Substitutions in an antibody Fv directed at an actinomycete cupin

The target was a cupin from Actinomycetes, possibly a single domain of the protein: MATTPAIPADSIRVGDSRTLRFEGAPHGSNVSFFLVTSGPGQGPGLHRHPYDETWTILEGEATIVVGEDSFVARAGDTAVAPADAWHRFTNTGTGTLRIVCIHASPVMIQEFAEQS

The starting design was an Fv with heavy (HC) and light (LC) variable domains: VH: EVKLHQSGAELVNPGASVKISCKAPGYTFERFFLEWVKQRPGHGLEWIGEIVPGFDQANYNEKFKDKATFTADTSSNTAYMQLSSLTSDDSAVYYCAKFVLKYWGQGTTVTVSS VL: DIELTQSPSSMYASLGERVTITCKASQDVLILLNWFQQKPGKSPKTLIYHASSLKDGVPSRFSGSGSGQDYSLIISSLEFEDMGIYYCLQAWHPPWTFGGGTKLELK

Predicted complex (target, then binder):
């Protein structure tokens, strides 16, 4: 099987959505990420990681909850969930949300508060 | 149903250490949180802390940070809790649990003799 | 630490009776609250997670409700097998903490 210098987006696509999932370990990377595409009102349930997660908003806006804090982030903004803190985000805008969710780990580890 | 199997009861001397095991199904072990809980009659239930096997991190309740040490062996899907410098206050039933305490092990009774 | 206060600490109830047990948190726990049943000599058995979600295999006579600081466990029609001690747990903020328990006995 041929190796390429770039990993095609379609090869890391989650199902038939526009969301991408990259786990770093098979590629020698110390980070993993989701590039999430979601519609209004959508977002993951409350969850946590044993490492920090960094969000960068590429398009739209999200309401982000991290522990006791809640705030809105818009395109160009960056936010962080510390290790072990419960967090989530919701697309509270009227259009598409595109958000990069960077996991500070070569492997993805998530625990959801609700069964998902 | 996630079934958690713990090691058997322990009778130990004061000042000694004991190591309790908790075996989980393989599909739930590596890269998943596992919790430890203490129960003493009259003192209720206390969360000791948690570990993520295969990841270099454990979180301890401050009350237990100098008492308990968590380790794990991913090849056997077994988590361990070591309790050190045992006193009568450490006599209790100890549980492992998973998925925000949705599933519980059967418990391990530790009795510290006089 | 977040304190959970259960009420009542003990109670007697008749078969078929509706039973309500409450758990009050010292601060908002954002519905990260579970309910457990424990029978003598047994490990805890989870009934309700995430405030109101019924664990698979738990009889439908059990339900949970609440938000913020105030949560309830309801048994719609008490059965003989429901005797035991009931605990709440908050998993919102470490250390995770339990309520003091409610002992339920048949009248």
């Amino acid at each position: 099987m041929a190796t390429t210098p770039a990993i095609p987006a379609d090869s890391i696509r989650v199902g038939d959505s526009r969301t991408l999932r990259f786990e770093g370990a098979p590629h020698g990377s110390n980070v993993s990420f989701f590039l999430v595409t979601s519609g209004p009102g959508q977002g993951p349930g409350l969850h946590r990681h044993p490492y920090d997660e960094t969000w960068t908003i590429l398009e739209g806006e999200a309401t982000i909850v991290v522990g006791e804090d809640s705030f809105v982030a818009r395109a160009g903004d960056t936010a962080v969930a510390p290790a072990d803190a419960w967090h989530r985000f919701t697309n509270t805008g009227t259009g598409t949300l595109r958000i990069v969710c960077i996991h500070a780990s070569p492997v993805m580890i998530q625990e959801f508060a609700e069964q998902s | 149903e996630v079934k958690l199997h713990q090691s058997g009861a322990e009778l130990v001397n004061p000042g000694a250490s004991v190591k309790i095991s908790c075996k989980a199904p393989g599909y739930t072990f590596e890269r998943f949180f596992l919790e430890w809980v203490k129960q003493r009659p009259g003192h209720g239930l206390e969360w000791i802390g948690e570990i993520v096997p295969g990841f270099d991190q454990a979180n301890y309740n401050e009350k237990f940070k100098d008492k308990a040490t968590f380790t794990a062996d991913t090849s056997s899907n077994t988590a361990y809790m070591q309790l050190s410098s045992l006193t009568s206050d450490d006599s209790a039933v100890y549980y492992c649990a998973k998925f925000v305490l949705k599933y519980w092990g059967q418990g391990t009774t530790v009795t510290v003799s006089s | 630490d977040i304190e959970l206060t259960q009420s009542p600490s003990s109670m007697y109830a008749s078969l078929g009776e509706r039973v309500t047990i409450t758990c009050k948190a010292s601060q908002d726990v954002l519905i990260l609250l579970n309910w457990f049943q424990q029978k003598p000599g047994k490990s805890p058995k989870t009934l309700i997670y995430h405030a109101s979600s019924l664990k698979d295999g738990v009889p439908s006579r059990f339900s949970g409700s609440g938000s913020g600081q105030d949560y309830s466990l309801i048994i719609s029609s008490l059965e003989f097998e429901d005797m035991g001690i009931y605990y709440c747990l908050q998993a919102w903020h470490p250390p995770w903490t339990f309520g003091g328990g409610t002992k339920l006995e048949l009248k």

All structures were modelled, and each verdict reflects a computed interface score rather than a measured affinity. Numbering is sequential along each chain, and residues labelled HC or LC belong to the antibody.

The starting Fv sat mainly on target loops. HC Glu35 and Glu50 formed salt bridges with target Arg48, while HC Phe33, Val52 and Phe55 gathered around target Pro50. HC Val100 and LC Leu32, Ala91 and Trp92 met target Trp86. Each candidate was compared with the parent sequence, meaning the best design up to that point.

The first candidate was HC p.Glu35Arg/p.Phe55Val. HC Glu35, in CDR-H1, paired with target Arg48 but also lay near the like-charged Glu111. HC Phe55, in CDR-H2, covered target Pro50, Tyr51 and Ile109. The combination was far inferior by the score, and no reliable pose emerged. Placing an arginine opposite an arginine and shrinking an aromatic contact could each have been costly, but their effects were not separated.

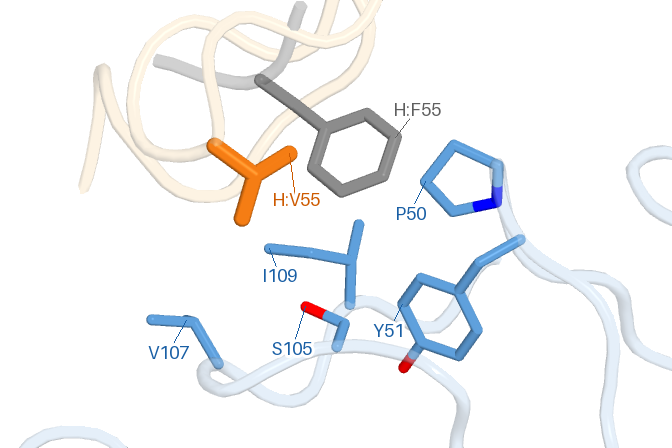
HC p.Phe55Val near target Pro50, Tyr51 and Ile109, with the old side chain gray, the new one orange and target residues blue, as in all close-ups. Throughout, dashed lines are the polar contacts of just the one model drawn; the description keeps to bonds found in a majority of the models.

HC p.Val52Tyr changed a CDR-H2 valine that rested against target Pro50 and Ile109. It was expected to hurt greatly. The Fv could not be placed with confidence, so any explanation was tentative, but the space beside these nonpolar residues was probably too tight for a tyrosine ring.

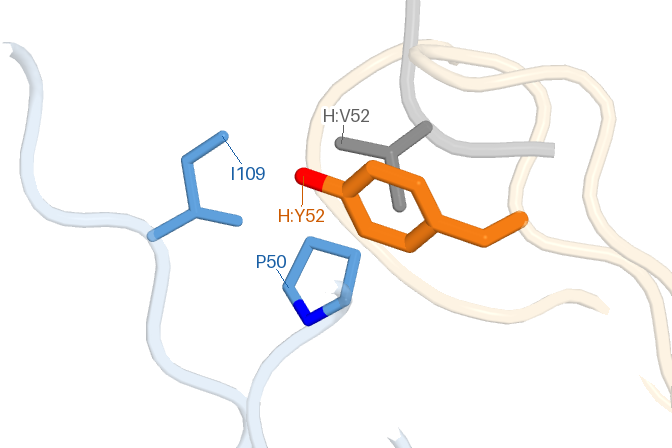
HC p.Val52Tyr with target Pro50 and Ile109.

In CDR-H3, HC p.Val100Lys replaced a side chain lying against target Trp86 and Glu111. By the score, this candidate was much inferior to the parent sequence, and its pose was uncertain. A nearby glutamate might seem a natural partner for lysine, yet the long, charged side chain apparently fitted poorly where a compact valine had met the tryptophan.

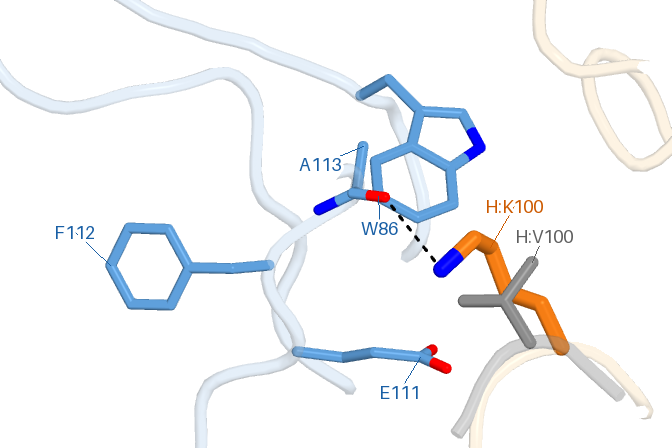
HC p.Val100Lys with target Trp86, Glu111, Phe112 and Ala113.

The next candidate combined HC p.Gln57Lys/LC p.Leu30Phe. HC Gln57, in CDR-H2, hydrogen-bonded to target Asp84 and the backbone of Pro50, while LC Leu30, in CDR-L1, only grazed target Gly67. Together the substitutions were expected to help, and both entered the parent sequence. HC Lys57 kept the backbone hydrogen bond, lay along Pro50 and formed a salt bridge with Asp84. LC Phe30 found no consistent partner in this model. The new charge pair was the likelier source of the gain, especially as Asp84 also lay near the acidic HC Glu50, although neither substitution was tried alone.

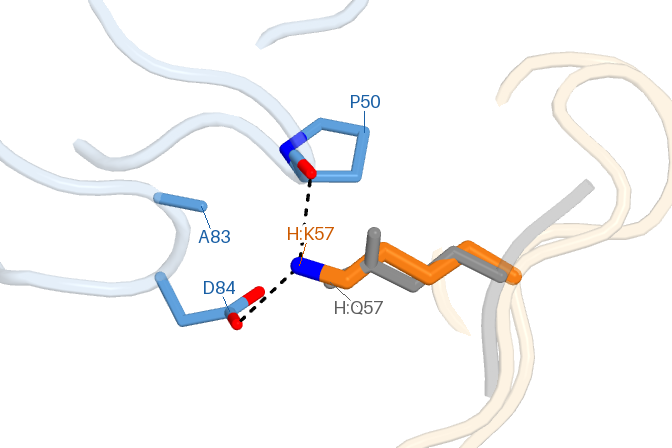
HC p.Gln57Lys with target Pro50, Ala83 and Asp84.

HC p.Arg31Glu reversed a charge in CDR-H1. The arginine had formed a salt bridge with target Glu23, leaned on Val107 and Ile109, and sat close to the like-charged Arg21. The reversal proved inferior by the score. HC Glu31 retained both nonpolar contacts but lost the salt bridge, and bringing a negative charge toward target Glu23 was a plausible reason for the decline.

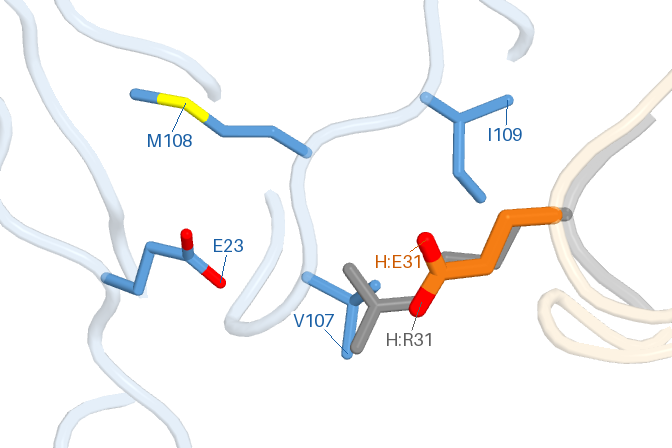
HC p.Arg31Glu with target Glu23, Val107, Met108 and Ile109.

HC p.Leu101Phe altered a CDR-H3 residue with no lasting contact to the target. This substitution was expected to hurt. The phenylalanine made no stable contact either, while LC His50 lost its contact with target Ala113 and LC Trp96 lost its contact with target Arg48. The larger ring may have disturbed the way the two variable domains sat together, shifting the light chain indirectly.

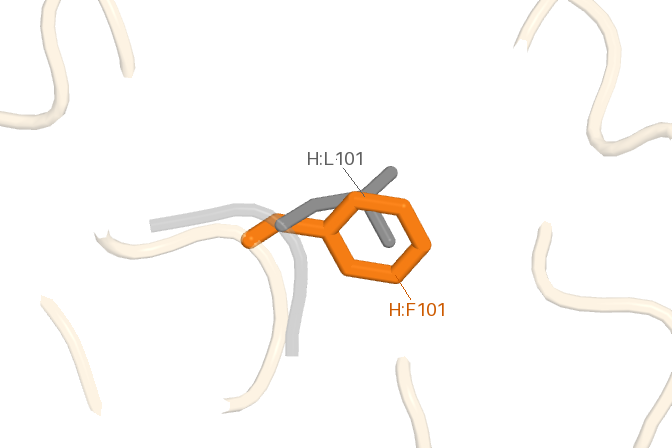
HC p.Leu101Phe, with no target residue near enough to be drawn.

Another candidate carried HC p.Phe33Tyr/LC p.Leu32Thr. HC Phe33, in CDR-H1, nestled against target Arg48, His49, Pro50 and Glu111, and LC Leu32, in CDR-L1, touched target Leu46, Trp86 and Ala113. The score was essentially unchanged, and the parent sequence was kept. HC Tyr33 preserved most of the ring's packing and added hydrogen bonds to target Asp84 and the His49 backbone. The shorter LC Thr32 only brushed the leucine's former partners, and LC Tyr49 picked up target Gln115. Gains and losses may have cancelled, though two neutral substitutions would have looked the same.

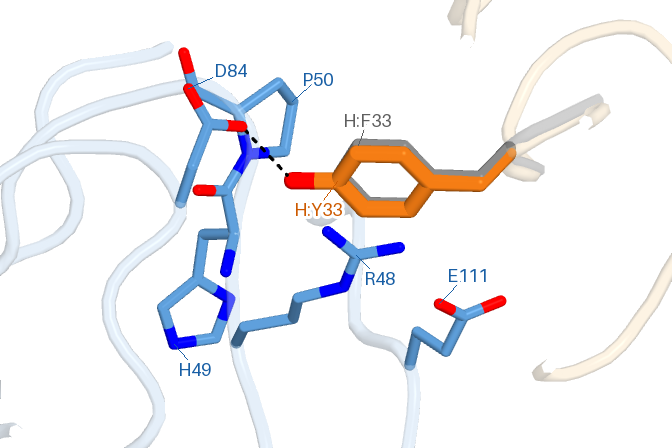
HC p.Phe33Tyr with target Arg48, His49, Pro50, Asp84 and Glu111.

In CDR-L3, LC p.Trp92Phe exchanged an indole that contacted target Leu46, Gly67 and Trp86 for a smaller ring. The candidate was superior by the score and became the parent sequence. LC Phe92 lay against target Gly67 and Glu68, no longer engaging Leu46 or Trp86. The smaller ring may have settled more easily against that loop, but the contacts alone did not account for the gain.

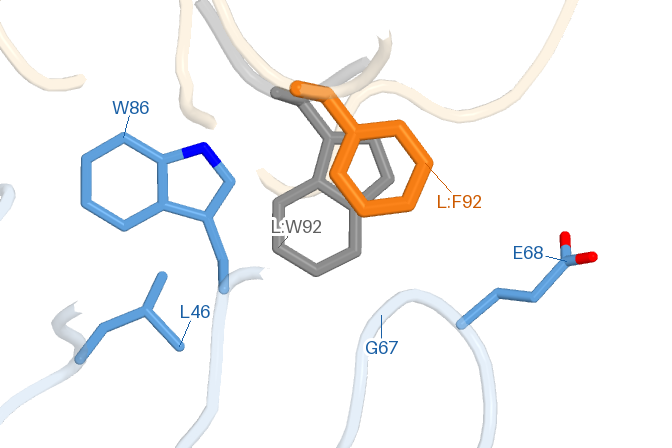
LC p.Trp92Phe with target Leu46, Gly67, Glu68 and Trp86.

HC p.Val100Lys was then tried on this updated parent sequence, where the valine still met target Trp86 and Glu111. Once again it was expected to hurt severely. This time a pose was obtained, in which HC Lys100 touched target Trp86 and Ala113 and made backbone-mediated hydrogen bonds with Glu111 and Ala113. HC Arg31 also gained a hydrogen bond to the backbone of target Met108. No salt bridge formed between the lysine and Glu111, suggesting that the charge was partly shielded from water without adequate compensation. The extra hydrogen bonds did not rescue the design.

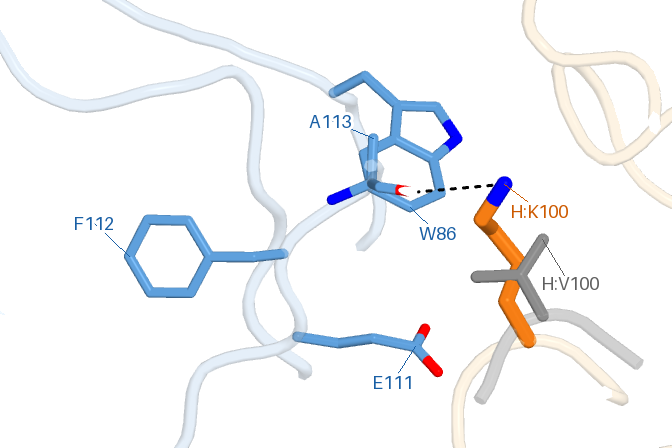
HC p.Val100Lys with target Trp86, Glu111, Phe112 and Ala113.

HC p.Val52Gly/p.Val100Ala shortened both the valine at target Pro50 and Ile109 and the valine at target Trp86 and Glu111. The result was greatly inferior by the score, with no dependable pose. Removing these branched side chains probably left gaps at both nonpolar patches, and glycine may also have loosened CDR-H2. The share due to each substitution remained unknown.

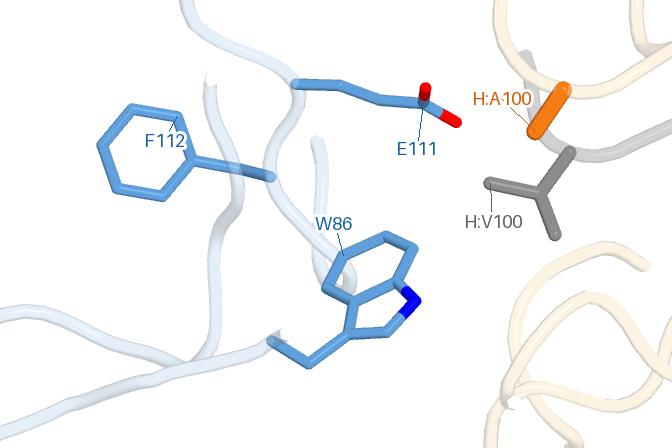
HC p.Val100Ala with target Trp86, Glu111 and Phe112.

HC p.Arg31Tyr revisited the arginine that paired with target Glu23, neighboured Arg21 and rested on Val107 and Ile109. It was expected neither to help nor to hurt appreciably, and it was not adopted. HC Tyr31 kept the Val107 and Ile109 contacts without either charge interaction. The salt bridge thus appeared dispensable when a neutral ring took over, perhaps because repulsion from target Arg21 vanished too. This suggested that the earlier glutamate had suffered from more than the loss of that bridge.

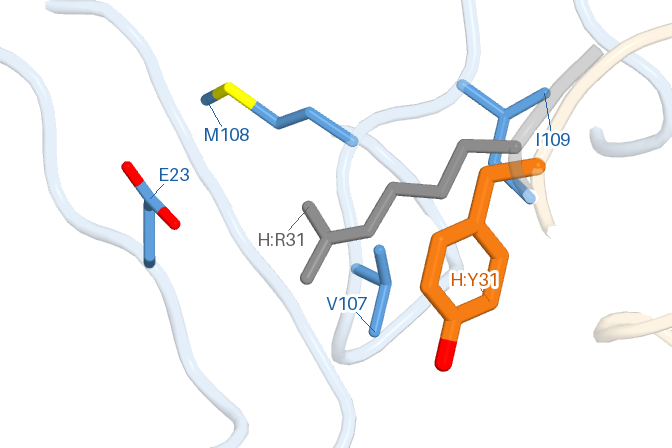
HC p.Arg31Tyr with target Glu23, Val107, Met108 and Ile109.

In HC p.Phe33Leu/LC p.Leu32Ile, the affected side chains were the ring against target Arg48, His49, Pro50 and Glu111 and the leucine against target Leu46 and Trp86. The score placed this candidate far below the parent sequence, and no trustworthy pose was found. Since the tyrosine and threonine pair had been tolerated at these positions, loss of the flat aromatic face at HC position 33 was the stronger suspect. A poor fit of LC Ile32 could not be excluded.

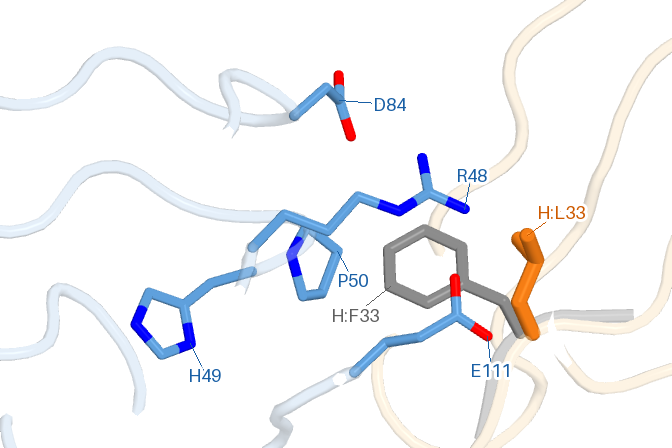
HC p.Phe33Leu, overlaid on the earlier design's pose, with target Arg48, His49, Pro50, Asp84 and Glu111.

HC p.Val52Asn put a polar side chain of similar size in place of the valine touching target Pro50 and Ile109. It was expected to hurt a great deal. HC Asn52 reached only Pro50, and HC Arg31 also lost target Ile109 while gaining a hydrogen bond to the Met108 backbone. An amide was probably a poor match for this nonpolar surface. Taken with the tyrosine and glycine candidates, the result pointed to a need for both modest size and hydrophobicity.

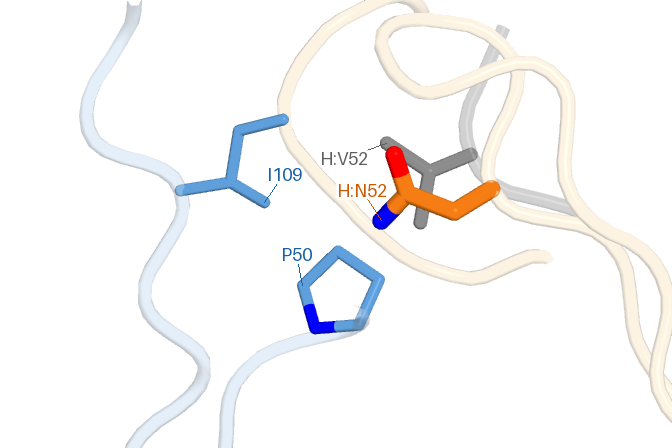
HC p.Val52Asn with target Pro50 and Ile109.

HC p.Phe33Asp/p.Phe55Arg introduced charges in place of two rings, the first contacting target Arg48, His49, Pro50 and Glu111 and the second target Pro50, Tyr51 and Ile109. This pair was markedly inferior by the score and yielded no credible pose. Stripping the aromatic cover from Pro50 was a likely cause, and the aspartate would have added acid near target Glu111. Neither substitution could be blamed individually.

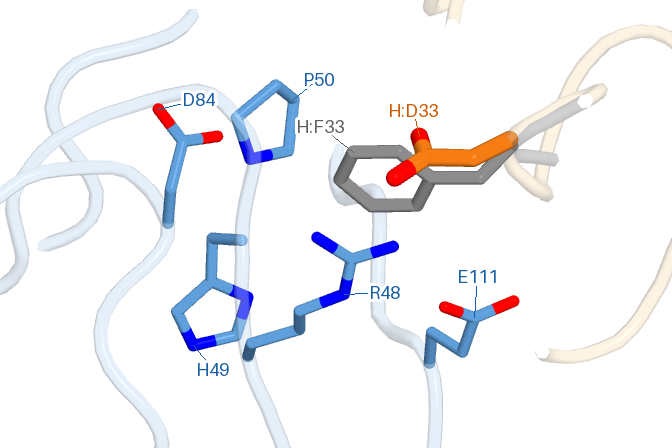
HC p.Phe33Asp, overlaid on the earlier design's pose, with target Arg48, His49, Pro50, Asp84 and Glu111.

LC p.Ile31Glu changed a CDR-L1 isoleucine that had no persistent target contact. It was expected to help and was carried into the parent sequence. LC Glu31 likewise had no regular partner on the target, so direct contacts did not explain the improvement. An effect on the conformation or solvent exposure of the loop was possible but unproven.

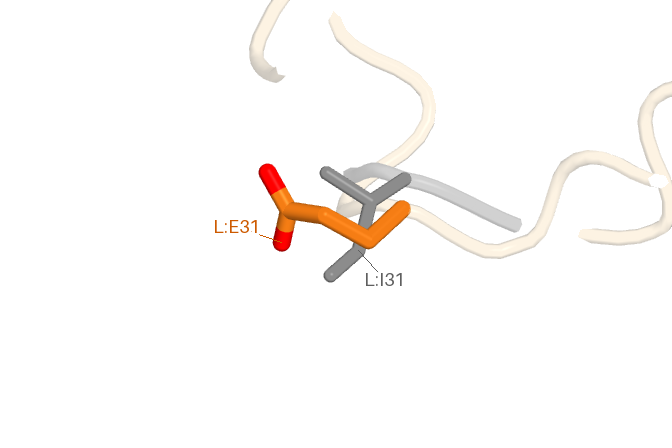
LC p.Ile31Glu, with no target residue close enough to be shown.

The best design overall was HC p.Gln57Lys/LC p.Leu30Phe/LC p.Ile31Glu/LC p.Trp92Phe. It was far superior to the starting design by the score, with a confidently predicted interface in which LC Phe30 had joined LC Phe92 against target Glu68.

Its sequence was: VH: EVKLHQSGAELVNPGASVKISCKAPGYTFERFFLEWVKQRPGHGLEWIGEIVPGFDKANYNEKFKDKATFTADTSSNTAYMQLSSLTSDDSAVYYCAKFVLKYWGQGTTVTVSS VL: DIELTQSPSSMYASLGERVTITCKASQDVFELLNWFQQKPGKSPKTLIYHASSLKDGVPSRFSGSGSGQDYSLIISSLEFEDMGIYYCLQAFHPPWTFGGGTKLELK

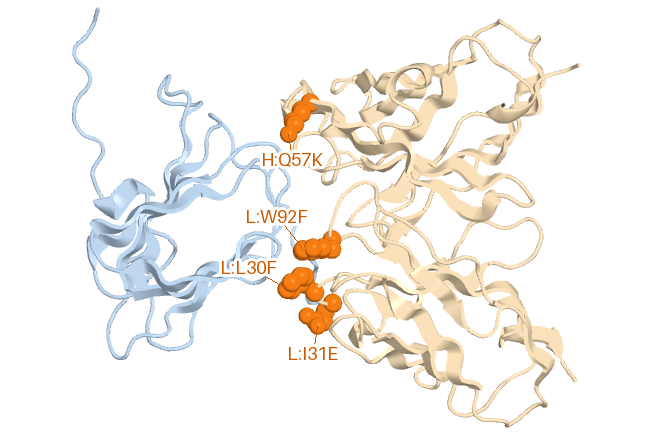
The whole final complex, with the target pale blue, the Fv pale orange and side chains that differ from the start as orange spheres.

For this target, the predictions favored compact nonpolar side chains at HC Val52, facing target Pro50 and Ile109, and at HC Val100, facing target Trp86. They also favored keeping aromatic rings at HC positions 33 and 55 around target Pro50, though that evidence came from paired substitutions. The preferred charge pattern set HC Glu35 and Glu50 against target Arg48, and HC Lys57 against target Asp84, with HC Asn59 adding a hydrogen bond. Arginine or tyrosine served at HC position 31, over target Val107 and Ile109. In the light chain, the favored design had phenylalanine at position 92 beside target Gly67 and Glu68, glutamate at position 31, and LC Leu32 and the LC Ala91 backbone against target Trp86. The changes predicted to be worth avoiding were bulk or polarity at HC position 52, lysine at HC position 100, shrinking both valines together, acid at HC position 31 and a phenylalanine at HC position 101.